Mutating a nanobody against a TrkA C-terminal domain-containing protein

The target is a TrkA C-terminal domain-containing protein: LNKNLLASSRIFQMLLDSDTSTSKCLALADAEVAEIVAREGSKITRGPVKDLKLSRDMTIAGLIRDGKGYLVSGNTVIEPGDSVVVFTLNGVIHKVEKLFK

The starting nanobody, numbered sequentially like the target: QVQLQESGGGLVQPGGSLRLSCAASGFTILLARMGWFRQAPGKEREFVAASNSFGGSTNYADSVKGRFTISTDNAKNTVYLQMNSLNSGDTAVYYCAATLNLYNTDYSDEEFKYWGQGTQVTVSS

Predicted complex (target, then binder):
């Protein structure tokens, strides 16, 4: 298993609970996965996710807030201190990380 | 490398049906918004249908609603477009498209990053 996928496993389990299939987690091998803490004043916290004009090479799968995991929708507002699970393609993770600073 | 490969296009009579396929590689469609677009000669490329991951929501252009159905097979990493009740206005090159940004409310073609080469659908009278 990819270490990045294991680091995000709680949120993956929430996404896959209705299916219970672990094979879907392994299909993510071509993507970079990261858990990034949102800082106060960062671009990622400025409004609902749908309004942030995010990269076409990233998706936000979920967040951890106060020890609990939540799926993310377009109406979700990310708050300072949230640990956010992101998937990226094409090596854009460094650009994506800047959104959280 | 991300690749999208369409197939299933062809010549069909008015009122007929056709099923397009789009095989994806280099990413899982589970994490992506997948879409179908079409372009008739001399016209701008227009949105046809989209399917989002995780929630399975779908969207259709008004001109195809009720006649076309987008679907996915996550195990085969493949997206389909079932096209029924075809008419001459459906003649076009059909493109499969993808983006990892699941949260845009706009289905314009500039919101999709990855594109297939297209497959021709011709409805002959």
């Amino acid at each position: 298993l990819n270490k990045n996928l294991l680091a995000s496993s709680r949120i993956f389990q929430m996404l896959l609970d209705s299916d219970t299939s672990t094979s879907k987690c392994l299909a993510l091998a071509d993507a970079e996965v990261a858990e990034i803490v949102a800082r106060e004043g960062s671009k990622i916290t400025r409004g609902p996710v749908k309004d942030l004009k995010l990269s076409r090479d990233m998706t936000i799968a979920g967040l951890i807030r106060d020890g609990k995991g939540y799926l993310v929708s377009g109406n979700t507002v990310i708050e300072p201190g949230d640990s956010v699970v992101v998937f990226t393609l094409n090596g854009v993770i460094h650009k994506v990380e800047k959104l959280f600073k | 490398q991300v690749q999208l490969q369409e197939s299933g296009g062809g010549l069909v009579q008015p009122g007929g049906s056709l099923r397009l396929s789009c095989a994806a590689s280099g990413f899982t469609i589970l994490l992506a918004r997948m879409g179908w677009f079409r372009q008739a000669p001399g016209k701008e490329r227009e949105f046809v249908a989209a399917s989002n991951s995780f929630g399975g929501s779908t969207n259709y252009a008004d001109s195809v609603k009720g006649r076309f159905t987008i679907s996915t097979d996550n195990a085969k990493n493949t997206v389909y477009l079932q096209m029924n009740s075809l008419n001459s206005g459906d003649t076009a090159v059909y493109y499969c498209a993808a983006t990892l940004n699941l949260y845009n409310t706009d289905y314009s073609d500039e919101e999709f990053k990855y594109w297939g080469q297209g497959t021709q659908v011709t409805v002959s009278s």

All structures and binding outcomes here are computed predictions, not measurements.

Step 1. Does the nanobody mutation Leu30Ile compromise recognition of the target?

Prediction: No, recognition improves, and this becomes the baseline. In CDR1, Leu30 only grazes target Lys24, and isoleucine makes no lasting contact. Some packing on target Leu28 and Leu54 is lost elsewhere, so the contacts do not explain the gain.

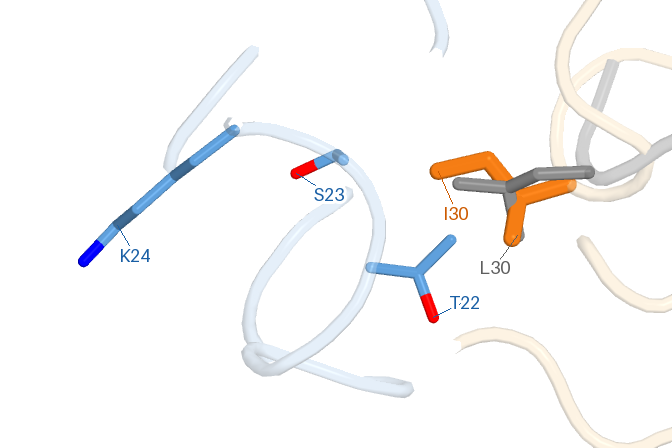
Leu30Ile near target Thr22, Ser23 and Lys24, with the old side chain gray, the new one orange and target residues blue. These views use one predicted model apiece and draw its polar contacts as dashes; the description keeps to bonds found in a majority of the models.

Step 2. How would Tyr103Leu change the interaction with the target?

Prediction: It would weaken it greatly, leaving no reliable binding pose. In CDR3, Tyr103 rests against target Val49, Lys50, Ser73 and Gly74 and hydrogen-bonds to the backbone of Ile60 and Val72. Leucine lacks the ring and hydroxyl, on which this baseline seems to depend.

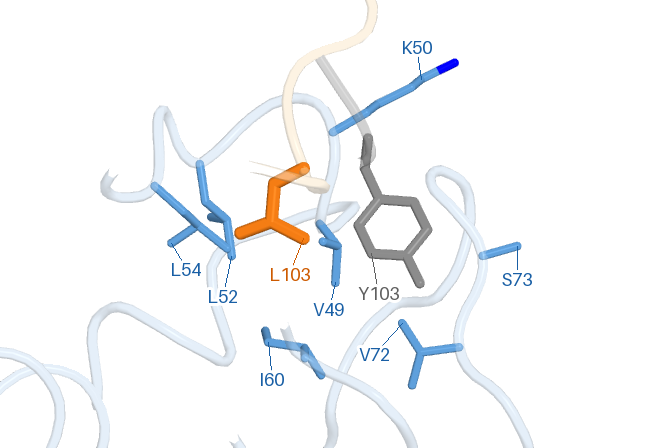
Tyr103Leu overlaid on the baseline pose, near target Val49, Lys50, Ile60 and Val72.

Step 3. Is the nanobody a worse binder after Leu100Met/Tyr103Leu than the baseline is?

Prediction: Yes, it binds far worse and cannot be placed with confidence. CDR3's Leu100 lies against target Asp57, Met58 and Leu89. Methionine keeps that position hydrophobic but does not offset the tyrosine's removal.

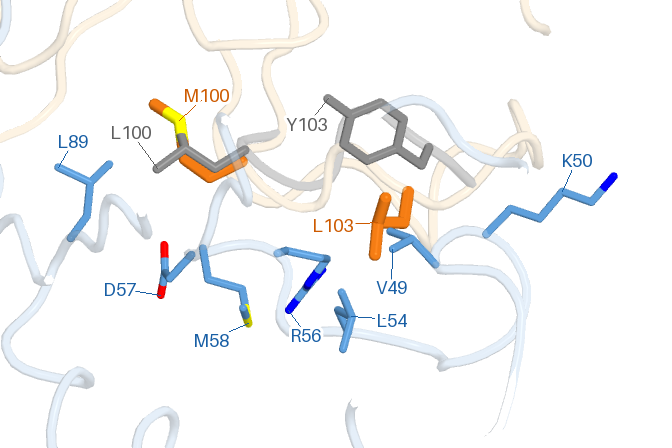
Leu100Met/Tyr103Leu overlaid on the baseline pose, near target Val49, Asp57, Met58 and Leu89.

Step 4. Is the Gly55Glu/Tyr103Leu variant going to bind the target worse?

Prediction: Yes, far worse, again without a dependable pose. Gly55 in CDR2 has no stable target contact, and adding an acidic side chain there fails to rescue Tyr103Leu.

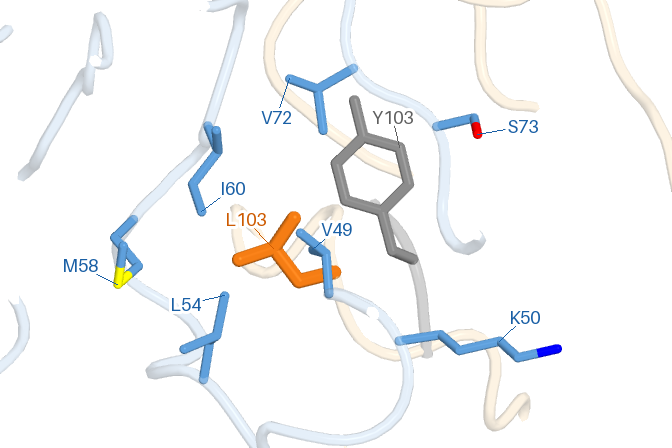
Tyr103Leu overlaid on the baseline pose, near target Val49, Ile60, Val72 and Ser73.

Step 5. Does Leu100Phe/Phe112Thr weaken or strengthen association with the target?

Prediction: It weakens it sharply, and the pose becomes uncertain. Both original CDR3 residues hydrogen-bond through their backbones to target Arg56. A rigid ring may crowd position 100, or threonine may support the loop poorly; the effects cannot be separated.

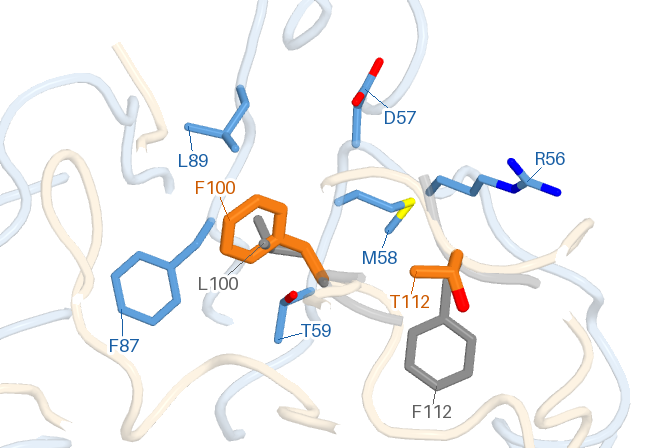
Leu100Phe/Phe112Thr near target Arg56, Asp57, Met58 and Leu89.

Step 6. Might Gly55Glu/Leu100Met/Leu102Met make this nanobody a weaker binder?

Prediction: Not weaker; stronger, in fact, and all three mutations join the baseline. Unlike glycine, Glu55 reaches target Ser73 and hydrogen-bonds to the backbone of Gly74. Flexible Met100 keeps leucine's contacts and adds target Phe87, while CDR3's Met102 touches target Thr59 as before. The added reach plausibly helps, though no single mutation can take the credit.

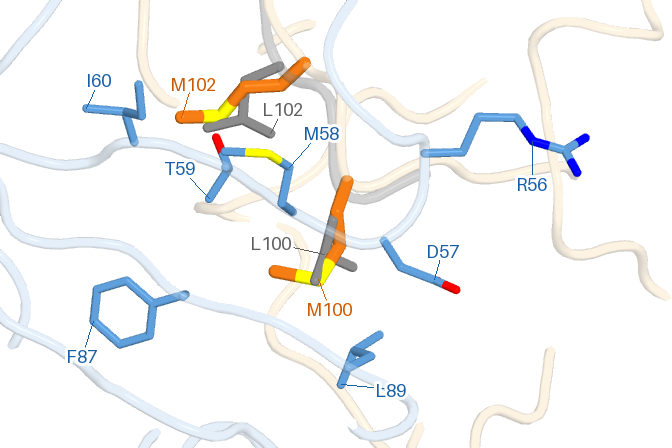
Leu100Met/Leu102Met near target Met58, Thr59, Phe87 and Leu89.

Step 7. Does Leu31Ser/Met100Glu/Tyr114Phe compromise recognition of the target?

Prediction: Yes, severely, and no trustworthy pose emerges. CDR1's Leu31 and CDR3's Met100 both cover target Phe87, a hydrophobic surface that probably suits serine and glutamate poorly. Phenylalanine also lacks the hydroxyl of CDR3's Tyr114, which hydrogen-bonds to target Asp57 and Asn90. Any of the three could contribute.

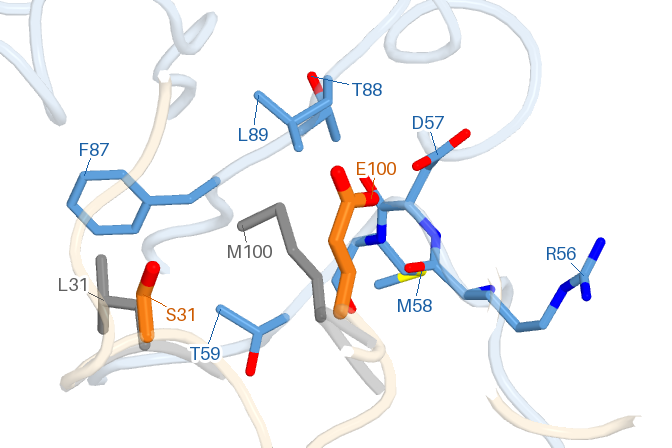
Leu31Ser/Met100Glu overlaid on the baseline pose, near target Asp57, Thr59, Phe87 and Leu89.

Step 8. How would Tyr103Leu change the interaction on the current baseline?

Prediction: It would weaken it greatly, with no settled pose. Tyr103 still hydrogen-bonds to the backbone of target Ile60 and Val72, and the contacts gained in step 6 apparently cannot replace its hold.

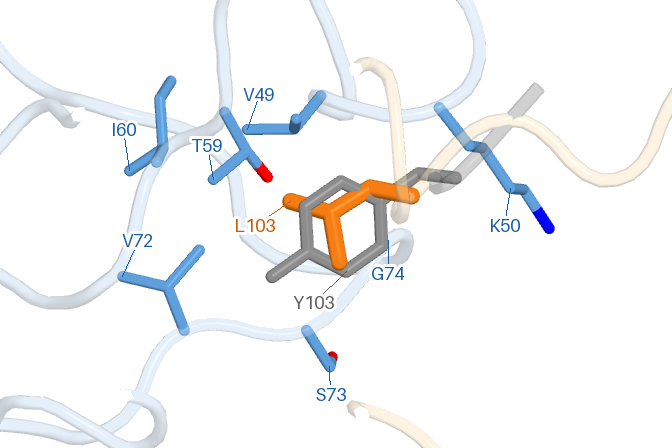
Tyr103Leu near target Val49, Ile60, Val72 and Gly74.

Step 9. Is the nanobody a worse binder after Asn101Trp/Glu111Trp than the baseline is?

Prediction: Yes, it binds far worse, and its placement is unreliable. In CDR3, Asn101 nestles against target Leu54 and hydrogen-bonds to its backbone, while Glu111 only brushes target Arg56. Bulky tryptophan may not fit the small polar residue's site, although neither mutation is tested alone.

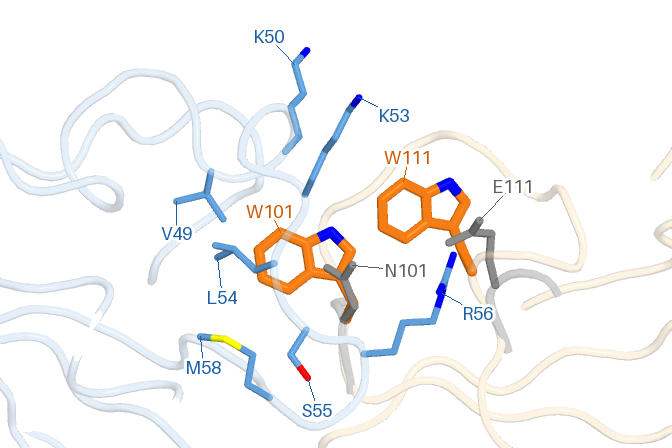
Asn101Trp/Glu111Trp near target Leu54, Ser55 and Arg56.

Step 10. Is the Thr99Leu/Tyr114His variant going to bind the target worse?

Prediction: Yes, far worse, with no convincing pose. CDR3's Thr99 hydrogen-bonds to the backbone of target Arg56, which a leucine side chain cannot do. The shorter histidine may miss Tyr114's target partners, Asp57, Leu89 and Asn90. Either loss could matter.

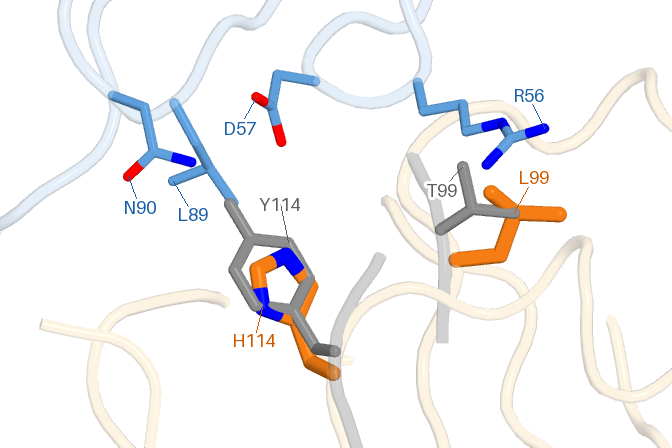
Thr99Leu/Tyr114His near target Arg56, Asp57, Leu89 and Asn90.

Step 11. Does Gly26Asn/Ile30Leu/Phe112Lys weaken or strengthen association with the target?

Prediction: It weakens it greatly. These positions have little target contact before or after, but binder Leu31, Phe54 and Glu55 lose their packing against target Thr59, Leu71 and Ser73, respectively. The harm may be indirect, through loop shape, and Ile30Leu also undoes step 1.

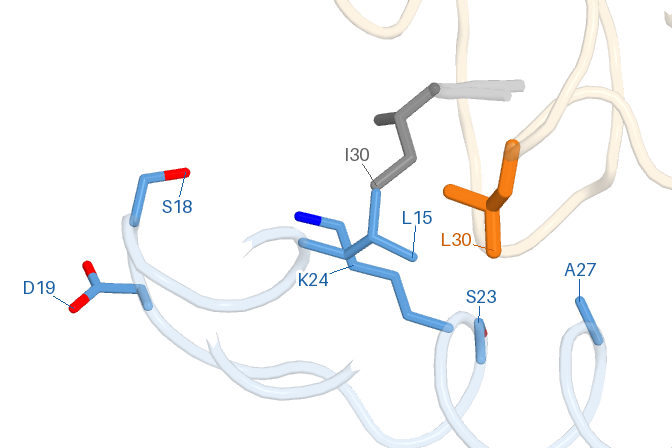
Ile30Leu near target Leu15, Ser18, Ser23, Lys24 and Ala27.

Step 12. Might Ile30Leu/Met100Arg make this nanobody a weaker binder?

Prediction: Yes, a much weaker one, lacking a clear pose. Arginine brings charge to where Met100 meets hydrophobic target Phe87 and Leu89. That is a likely mismatch, though reverting the lightly contacting Ile30 may also cost something.

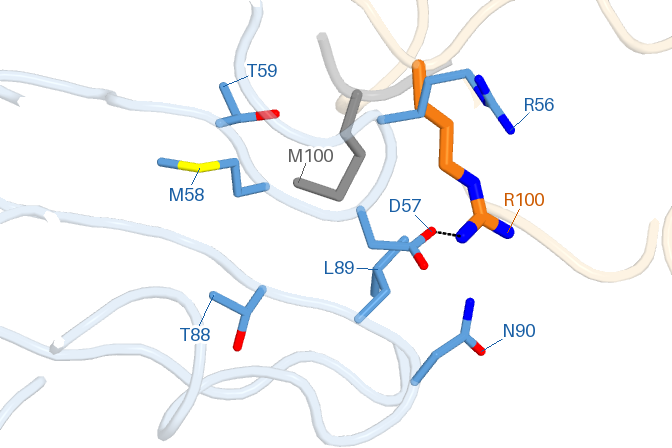
Met100Arg near target Arg56, Asp57, Met58 and Leu89.

Step 13. Does Thr28Pro/Phe112Tyr compromise recognition of the target?

Prediction: No, recognition improves, giving a new baseline. CDR1's Thr28 only skims target Ala27, whereas proline's nonpolar ring sits against target Phe87. Tyr112 restores a backbone hydrogen bond to target Arg56 that was lost in step 6. The pose shifts, with binder Phe27 gaining target Leu89 and binder Thr99 losing its bond to target Arg56. The benefit may come from either mutation or from this broader reseating.

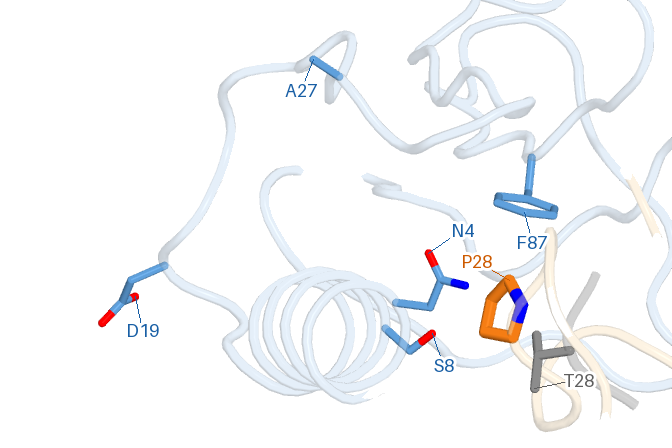
Thr28Pro near target Ala27 and Phe87.

Step 14. How would Tyr103Leu change the interaction on the current baseline?

Prediction: It would strengthen it, and leucine is carried forward. It gives up tyrosine's hydrogen bonds but still meets target Val49, Val72 and Ser73. Meanwhile, binder Leu31 and Asn101 gain backbone hydrogen bonds to target Thr59 and Met58, respectively, and binder Met102 regains contact with Thr59. Perhaps the smaller side chain lets the loops settle closer in the shifted pose, whereas the earlier pose needs tyrosine as an anchor.

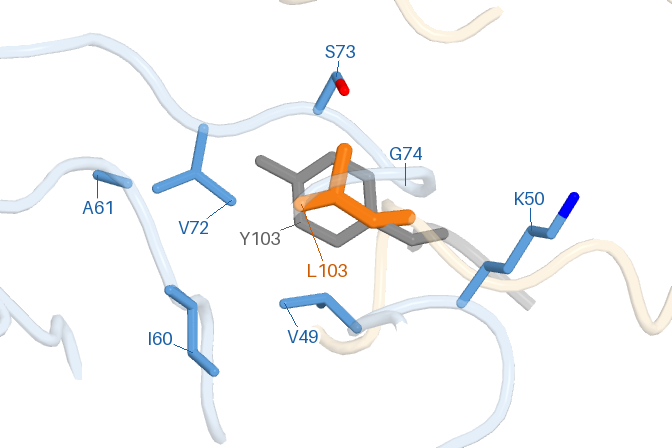
Tyr103Leu near target Val49, Ile60, Val72 and Ser73.

Step 15. Is the nanobody a worse binder after Gly26Tyr than the baseline is?

Prediction: Yes, it binds far worse. CDR1's Gly26 hardly reaches target Leu89, while tyrosine leans on target Leu28. Binder Pro28 trades target Phe87 for Leu26, and binder Leu31 loses target Thr59. Despite new contacts, the ring seems to draw CDR1 out of a better arrangement.

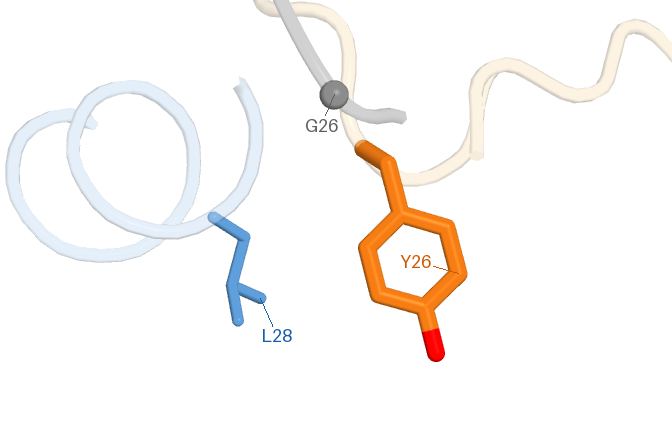
Gly26Tyr near target Leu28.

Step 16. Is the Gly26Trp variant going to bind the target worse?

Prediction: Yes, far worse. Tryptophan also lands on target Leu28, and the same CDR1 contacts with target Phe87 and Thr59 disappear. Glycine's small size or backbone freedom probably matters here.

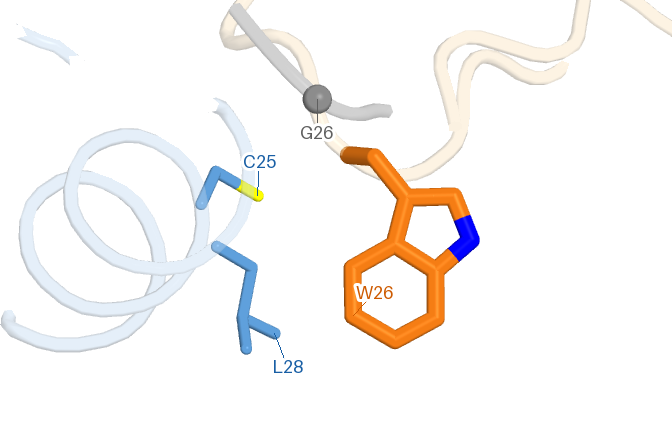
Gly26Trp near target Cys25 and Leu28.

The best design comes from step 14 and carries Thr28Pro/Leu30Ile/Gly55Glu/Leu100Met/Leu102Met/Tyr103Leu/Phe112Tyr. It is predicted to bind far better than the start, with a confidently modelled interface.

Its sequence: QVQLQESGGGLVQPGGSLRLSCAASGFPIILARMGWFRQAPGKEREFVAASNSFEGSTNYADSVKGRFTISTDNAKNTVYLQMNSLNSGDTAVYYCAATMNMLNTDYSDEEYKYWGQGTQVTVSS

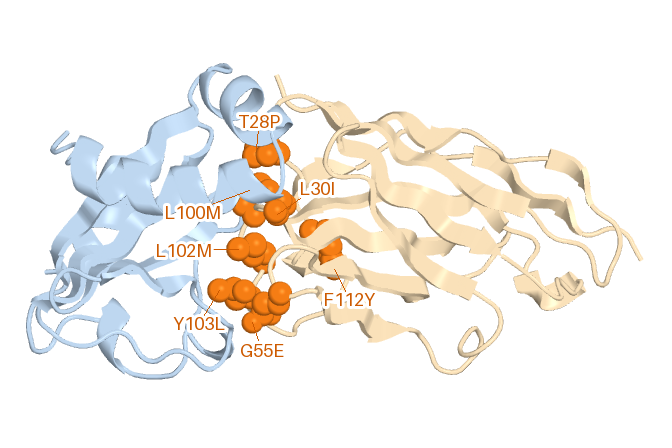
The final complex, with the target pale blue, the binder pale orange and mutated side chains as orange spheres.

The predictions favor a binder whose CDR3 runs along target Leu54 to Thr59, held by backbone hydrogen bonds. They favor a flexible hydrophobic residue at binder position 100, supported by nonpolar Pro28 and Leu31 around target Phe87. The best design also keeps small, polar Asn101 by target Leu54, a salt bridge from Lys113 to target Asp57, and hydrogen bonds from Tyr114 to target Asp57 and Asn90. In CDR2, aromatic Phe54 covers target Leu15, Ala61 and Leu71, while Glu55 reaches target Ser73 and Gly74.

At binder position 103, leucine is favored only once Thr28Pro/Phe112Tyr is present, and tyrosine otherwise. The predictions argue against large rings at position 26. Less certainly, because these come with other mutations, they also disfavor charge or a ring at 100, bulk at 101 and loss of the tyrosine at 114.